Mutational analysis of a minibinder against NatE

The target is the eukaryotic N-terminal methionine N(alpha)-acetyltransferase NatE.

Target sequence: MKPKARSELGDVTVHNIKQLKKLNSVVFPVTYNEKFYKDVLEGGELAKLAYYNDIVVGGVCCRVDKSEEGRRLYIMTLGCLAPYRRLGIGTVMLEHVLKICEKDGNIDNIYLHVQVSNQGAIDFYKKFGFEIIETKKQYYKRIDPADAYVLQKTLKRSDNKKE

Starting minibinder: NDGPLTREDFRRLGRLLLELAANAKEAGASEEEMERLNAAFIAMKERFYAGELPRREGRRAFNRLERTVRRQLRRVEEILRAQRQ

A model of the two together, with the target as the first chain:
């Protein structure tokens, strides 16, 4: 009898970064430059590859933004190959992001941009408590629609008042 | 070759399929063949991990699939080369 799920996350390393680059070129409509991937390699647990039965099928890349308003986790990329969607792999990746925030303890919210037409992504993030907080007009330069929603999940609103 | 299938066989073919997907997208090629190849790969891989893929039949089916993927990869690479000239 086999386990129900065979999804695993693994580190992004110099030995597998090319697979992440290839994956991102298939999954996302925008191109990411070499600085992006250099930052990914330096970001530790902020980036992961997702495996399904030993095959790279997805990935997540994040950064933490610091400002006067506090600390926010930005999801730069989270996605998987179309044939492997609906297998819970996106959930595994997003739960990893949530665990990073839980372990950190000082991240106020998680946010990301999604094309306004990407109903699948919108529905997915709303299931996890994200809400649309803004529409960015003409956010994307070379794709249609060019508008993006900003989705945000607030993490520690009431906890900030604890002793 | 003719030996039992291994996890590394599937890792290799998975990498070839990823390369094909990227090149096909760049070339603007139809998605129908990619959908068929991915469906066959996923089904075979799930049978392999479940211990339900017969050794000889599984190797033959895997080799046929790999040959098809490599043929499609060559075709798409030719399209890309022509587009860049």
């Amino acid at each position: 009898m086999k386990p129900k799920a065979r999804s695993e996350l693994g580190d992004v390393t110099v030995h597998n970064i090319k697979q992440l680059k290839k994956l991102n070129s298939v999954v996302f409509p925008v191109t990411y430059n070499e600085k992006f991937y250099k930052d990914v390699l330096e970001g530790g647990e902020l980036a992961k590859l997702a495996y399904y039965n030993d095959i790279v099928v997805g990935g997540v890349c994040c950064r933490v933004d610091k400002s006067e308003e506090g600390r926010r986790l930005y999801i730069m990329t989270l996605g998987c190959l179309a044939p492997y969607r609906r297998l819970g792999i996106g959930t595994v990746m997003l739960e990893h992001v949530l665990k990073i925030c839980e372990k950190d303890g000082n991240i106020d919210n998680i946010y990301l941009h999604v094309q306004v037409s990407n109903q699948g992504a919108i529905d997915f993030y709303k299931k996890f408590g994200f809400e649309i907080i803004e529409t960015k007009k003409q956010y994307y330069k070379r794709i249609d629609p060019a508008d993006a929603y900003v989705l945000q999940k607030t993490l520690k609103r009431s906890d900030n008042k604890k002793e | 070759n003719d030996g039992p299938l291994t996890r590394e066989d599937f890792r290799r073919l998975g990498r070839l399929l990823l390369e094909l997907a990227a090149n096909a997208k760049e070339a603007g090629a139809s998605e129908e063949e990619m959908e068929r190849l991915n469906a066959a790969f996923i089904a075979m891989k799930e049978r392999f991990y479940a211990g339900e893929l017969p050794r000889r039949e599984g190797r033959r089916a895997f080799n046929r699939l790999e040959r098809t993927v490599r043929r499609q990869l060559r075709r798409v690479e030719e399209i890309l080369r022509a587009q860049r000239q």

All structures and changes in binding described here come from computation, and none has been tested by experiment.

1. The first round makes the mutation Y49→Q in the binder's second helix. The tyrosine lies against target R6 and N53 and hydrogen-bonds to D54 and the backbone of N53. Predicted affinity increases, and this variant becomes the current lead. Of those partners the glutamine keeps only N53, while binder K45 shifts its backbone hydrogen bond from target Y52 to N53. A flexible amide may suit this polar loop better than a bulky ring, even with less contact.

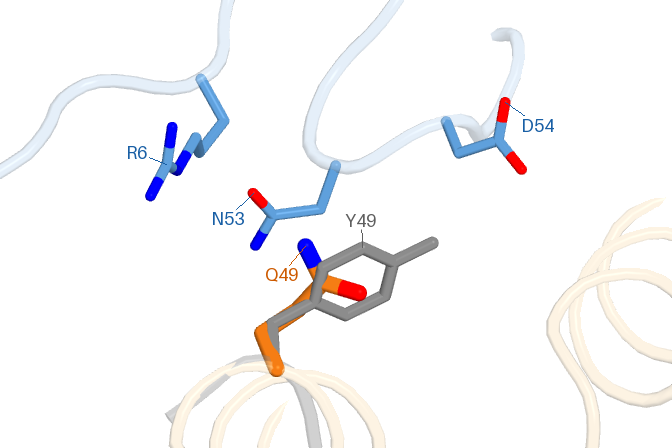
Y49→Q beside target R6, N53 and D54, with the old side chain in gray, the new one in orange and target residues in blue. Here and below, any dashes link polar atoms that lie close in one sampled model; the description keeps to bonds found in a majority of the models.

2. Q49→F replaces that glutamine, which rests on target N53, with phenylalanine. The result is a predicted loss, so Q49 stays. The ring also rests on N53, and binder E46 picks up a hydrogen bond to target Y52. Both aromatic residues fare worse than glutamine, which suggests that the site prefers a slimmer, polar side chain.

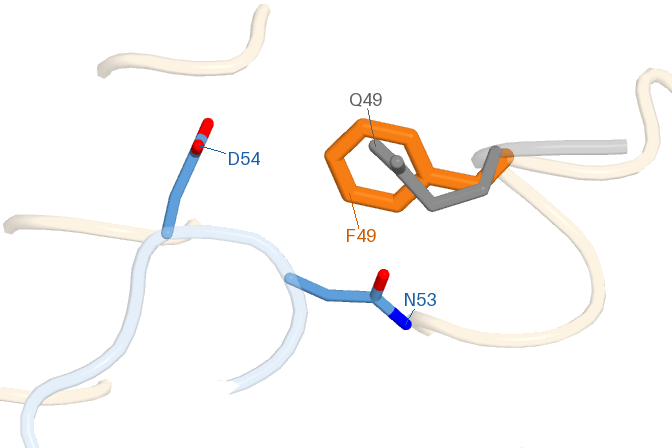
Q49→F with target N53 and D54.

3. K25→Q alters a first-helix lysine that lies against target V26 and hydrogen-bonds to the backbone of S25, V26 and F28. Predicted affinity decreases sharply, and the mutation is dropped. The variant cannot be placed reliably on the target. Lysine probably caps the exposed carbonyls at the end of a target helix, a task for which the shorter, uncharged glutamine is less suited.

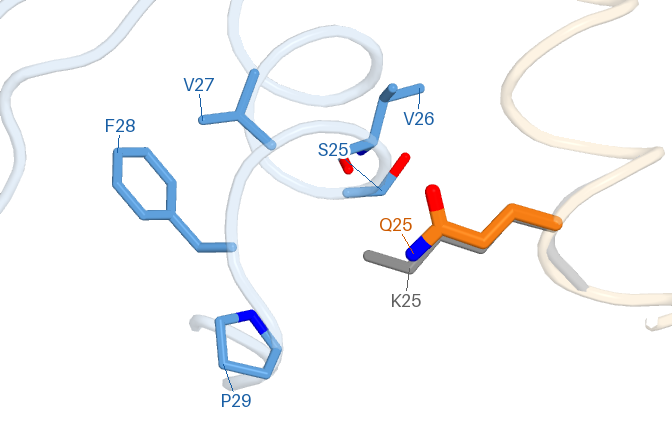
K25→Q, overlaid on the earlier design's pose, with target S25, V26, V27, F28 and P29.

4. E46→M changes a second-helix glutamate that only grazes target Y52 and N53 in the current lead. A large predicted loss follows, and E46 is retained. The methionine makes faint contact with target R6 and Y52, and binder Q49 gains a hydrogen bond to N53. These contacts do not explain so large a drop, although a nonpolar side chain may be poorly suited to the polar surroundings.

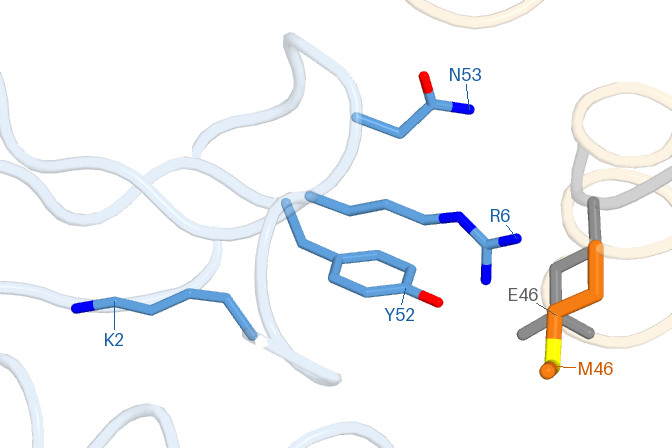
E46→M with target K2, R6, Y52 and N53.

5. L18→A shortens a first-helix leucine that nestles against target K22, L23 and L81. Predicted affinity falls steeply, leaving the current lead unchanged. No dependable binding pose emerges. A lone methyl group presumably leaves this largely hydrophobic patch unfilled.

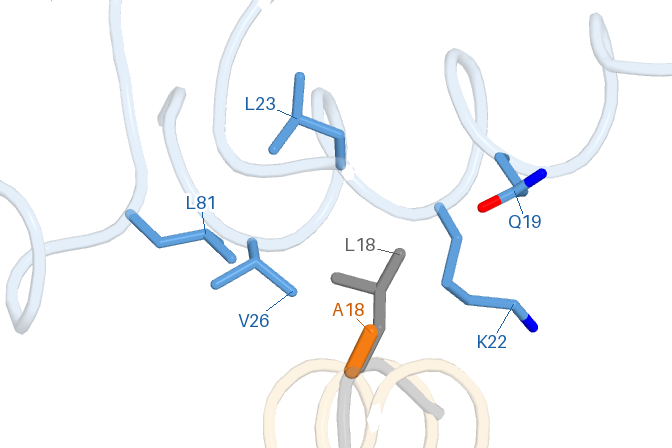
L18→A, overlaid on the earlier design's pose, with target Q19, K22, L23, V26 and L81.

6. R11→K exchanges one basic residue for another in the first helix, where the arginine lies against target D54 and forms a salt bridge with it. Predicted affinity is essentially unchanged, and the current lead keeps R11. The lysine still touches D54 but lacks the salt bridge. That bond may be dispensable as long as a positive charge remains nearby.

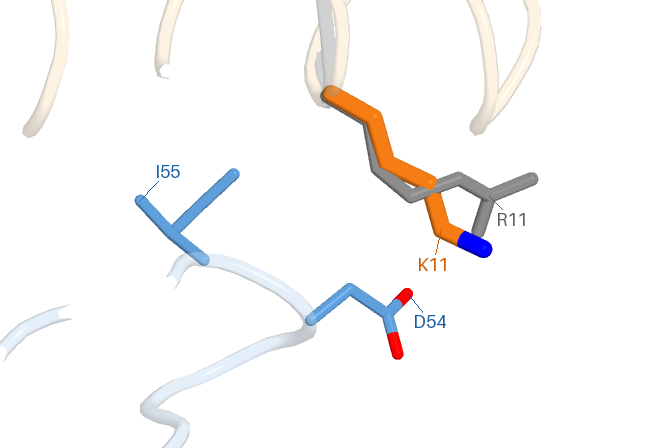
R11→K with target D54 and I55.

7. A21→V enlarges a first-helix alanine that sits against target V26. The mutation brings a large predicted loss and is not kept. The modeled complex becomes too uncertain to assign contacts. Valine may crowd a spot with room only for a methyl group, and its branched side chain is also less favorable in a helix.

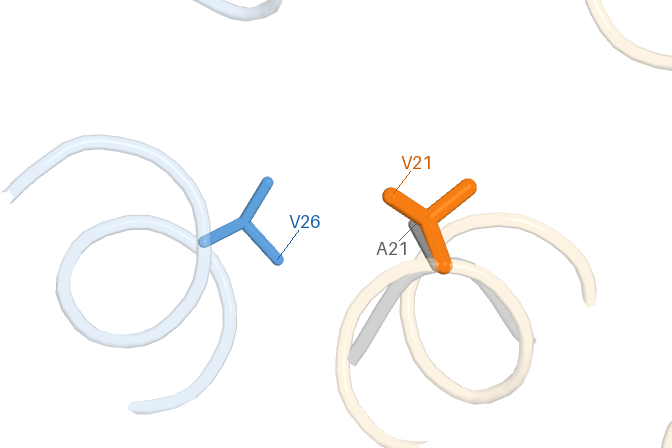
A21→V with target V26.

8. K45→N changes a second-helix lysine that contacts target N53 and I55 and hydrogen-bonds to the N53 backbone. There is a predicted gain, and the variant, carrying Q49 and N45, becomes the current lead. Asparagine preserves the backbone bond while giving up the packing. Binder E46 now hydrogen-bonds to target Y52, and binder Q49 to target D54. The shorter side chain may let its neighbors settle closer to the target.

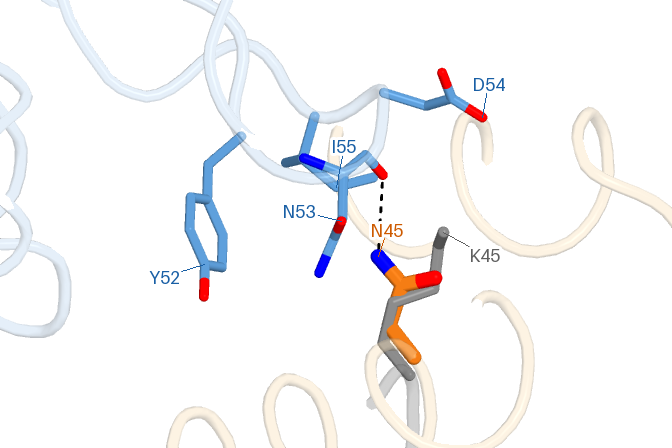
K45→N with target Y52, N53, D54 and I55.

9. E19→D shortens an acidic residue in the first helix that only brushes target K22. Predicted affinity holds steady, so E19 remains. The aspartate forms a salt bridge with K22, but exposed ion pairs often yield little once the cost of displacing water is paid, which may be the case here.

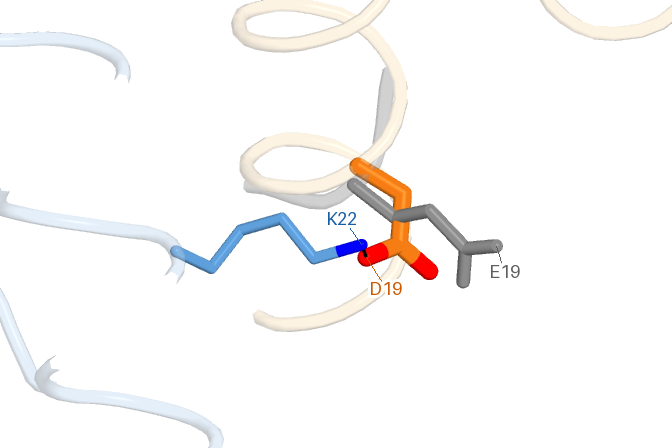
E19→D with target K22.

10. L18→F puts a ring in place of the binder leucine that contacts target K22, L23 and L81. Predicted affinity decreases greatly, and leucine is retained. Phenylalanine keeps those partners and reaches V26, while binder E46 gains packing against target Y52. However, binder R15 loses target Q19, binder A21 loses target V26, and binder K25 loses its bond to the target F28 backbone. The ring appears to wedge the first helix away from its other contacts.

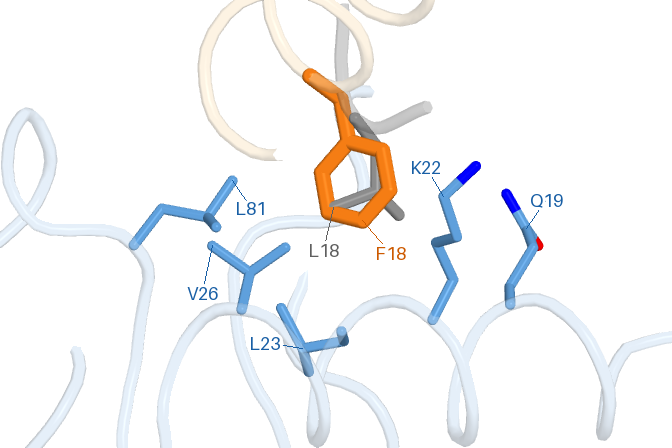
L18→F with target Q19, K22, L23, V26 and L81.

11. L18→N introduces a polar residue at the same binder position, facing target K22, L23 and L81. The outcome is a large predicted loss, and the current lead stands. The model finds no convincing placement for this variant. Asparagine is fairly close to leucine in shape, but its amide would probably be buried without hydrogen-bonding partners. Together with alanine and phenylalanine, it suggests that both size and hydrophobicity matter here.

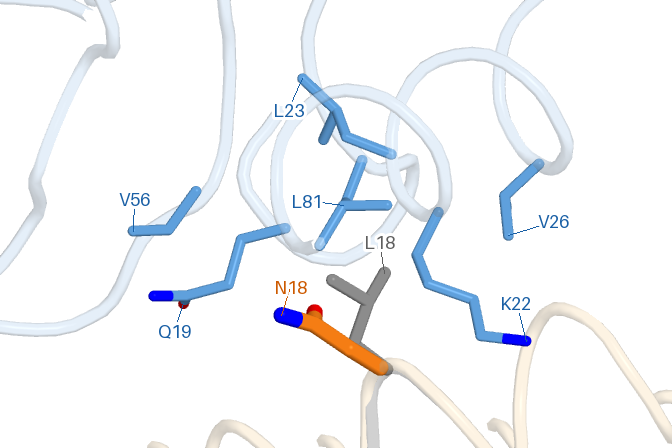
L18→N, overlaid on the earlier design's pose, with target Q19, K22, L23, V26, V56 and L81.

12. A22→Q lengthens a first-helix alanine that touches target K22. No appreciable change in predicted affinity results, and the mutation is set aside. Glutamine maintains the contact and adds hydrogen bonds to target K22 and S25. These may simply replace bonds to water, at a position that seems roomier than binder position 21.

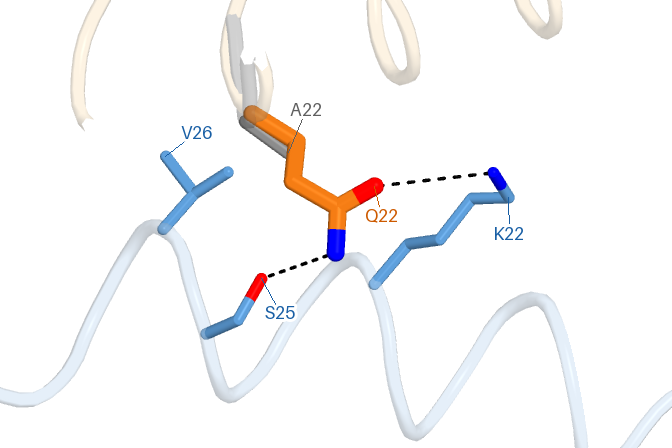
A22→Q with target K22, S25 and V26.

13. G14→P replaces a first-helix glycine that has only marginal contact with target I55. Predicted affinity drops markedly, so G14 stays. Proline presses against I55, but binder R11 loses its salt bridge to target D54. Since R11→K loses that bridge without penalty, a likelier cause is distortion of the helix by proline, which cannot donate a backbone hydrogen bond.

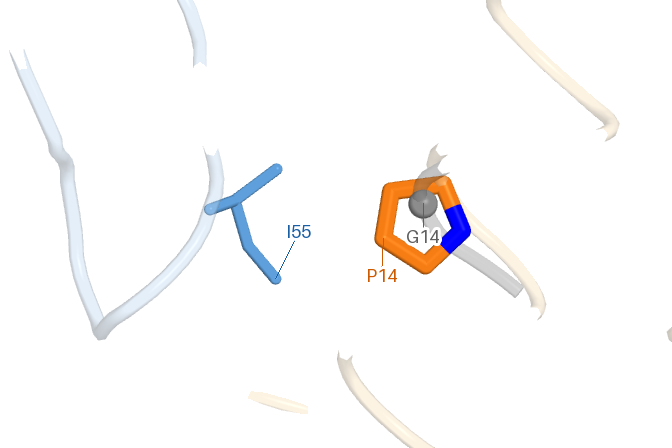
G14→P with target I55.

14. L5→P falls in the binder's N-terminal loop, where the leucine has no persistent contact with the target. Predicted affinity stays about level, and L5 is kept. The proline likewise makes no lasting contact, although the hydrogen bond from binder Q49 to target D54 disappears. A loop off the interface probably accommodates proline more easily than a helix does.

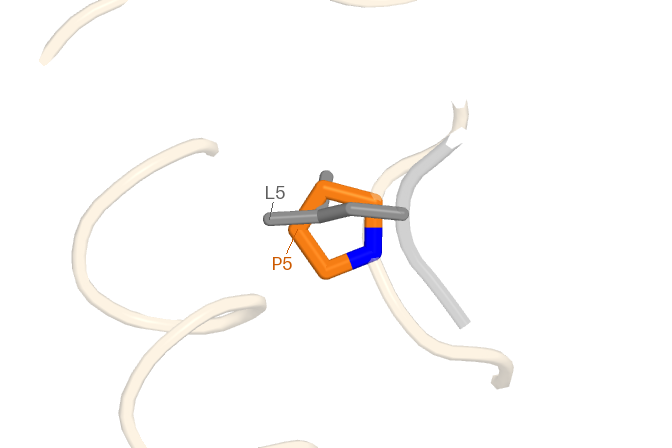
L5→P, with no target residue near enough to be drawn.

15. R15→L removes the charge from a first-helix position that lies against target Q19. The round gives neither a predicted gain nor a predicted loss, and R15 remains. Leucine rests on Q19 as well, suggesting that the contact depends on the aliphatic part of the side chain more than on charge.

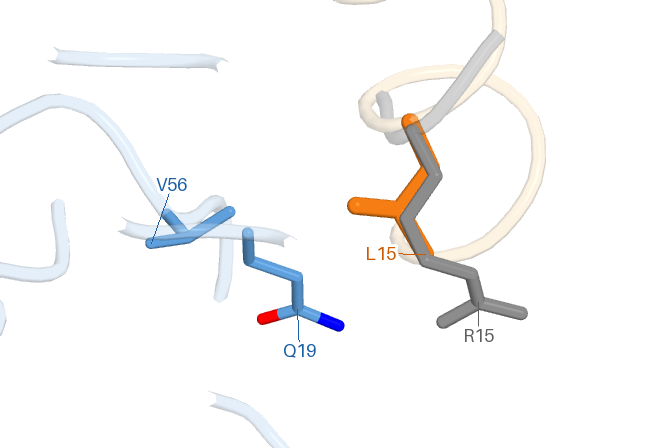
R15→L with target Q19 and V56.

16. L18→A is tried again, now in a binder carrying N45, where the leucine still contacts target K22, L23 and L81. As in round 5, the predicted loss is large and the mutation is discarded. The binding pose is again unresolved. The improvement in the second helix apparently cannot make up for the missing hydrophobic anchor.

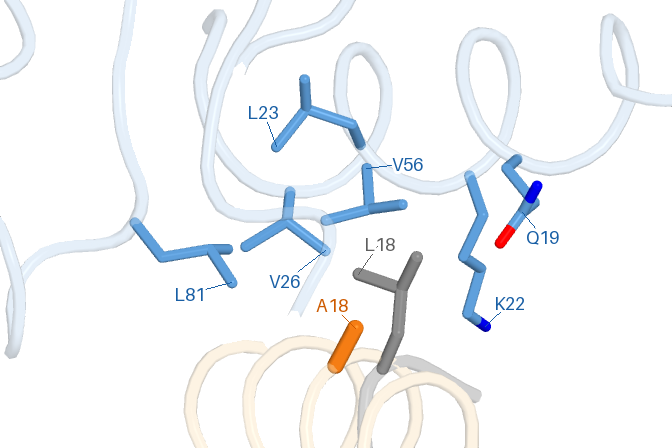
L18→A with target Q19, K22, L23, V26, V56 and L81.

17. E46→Q neutralizes the binder glutamate, which in the current lead forms a salt bridge with target R6 and a hydrogen bond with Y52. Predicted affinity is much the same, and E46 is retained. The glutamine only skims target R6 and N53, so neither bond seems essential. The contrast with methionine suggests that polarity matters more than charge, though that mutation was made before N45 was present.

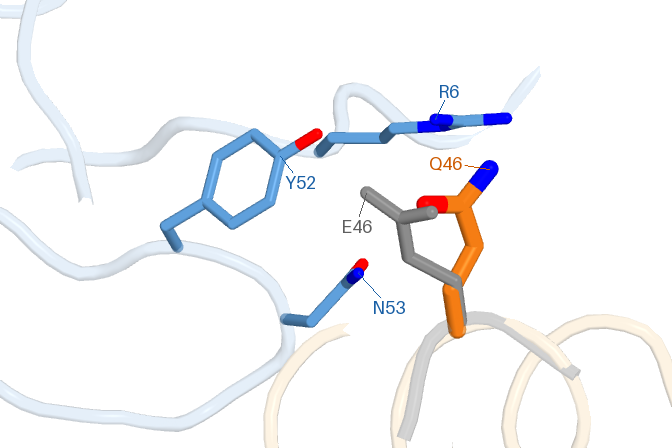
E46→Q with target R6, Y52 and N53.

The best design overall is the lead from round 8, which combines Y49→Q and K45→N. Its interface is modeled with confidence, and its predicted affinity is far higher than that of the starting design.

Final minibinder: NDGPLTREDFRRLGRLLLELAANAKEAGASEEEMERLNAAFIAMNERFQAGELPRREGRRAFNRLERTVRRQLRRVEEILRAQRQ

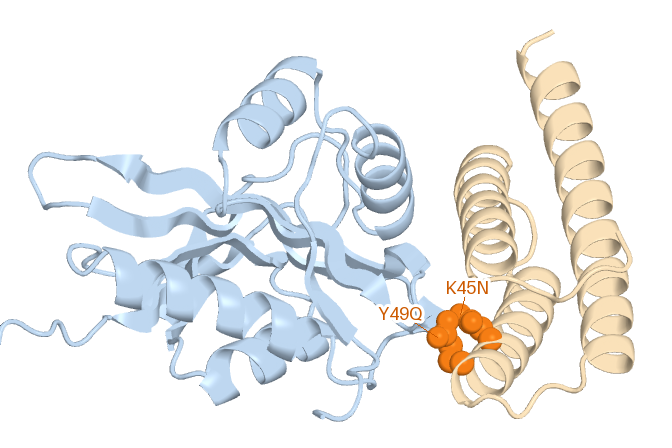
The final complex, with the target in pale blue, the binder in pale orange and side chains that differ from the start as orange spheres.

Against NatE, the predictions favor a first helix that fits closely onto target K22, L23, V26 and L81. This calls for a medium-sized aliphatic residue at binder position 18, where leucine is the best of those tried, a small alanine at 21, and a lysine at 25 to reach the backbone of target S25, V26 and F28. In the second helix, they favor polar residues facing target R6, Y52, N53 and D54: asparagine at 45, glutamate or glutamine at 46, and glutamine at 49. Binder R7 pairs with target D54, F41 covers target I55, and N38 and I42 meet the target's P83–Y84 patch, but their importance is untested.

Binder positions 5, 11, 15, 19 and 22 tolerate the substitutions tried, and added polar bonds at 19 and 22 bring no predicted gain. The predictions argue against shrinking, enlarging or adding polarity to L18, adding bulk at 21, and replacing K25 with a shorter neutral residue. They also disfavor proline at 14, methionine at 46 and aromatic rings at 49.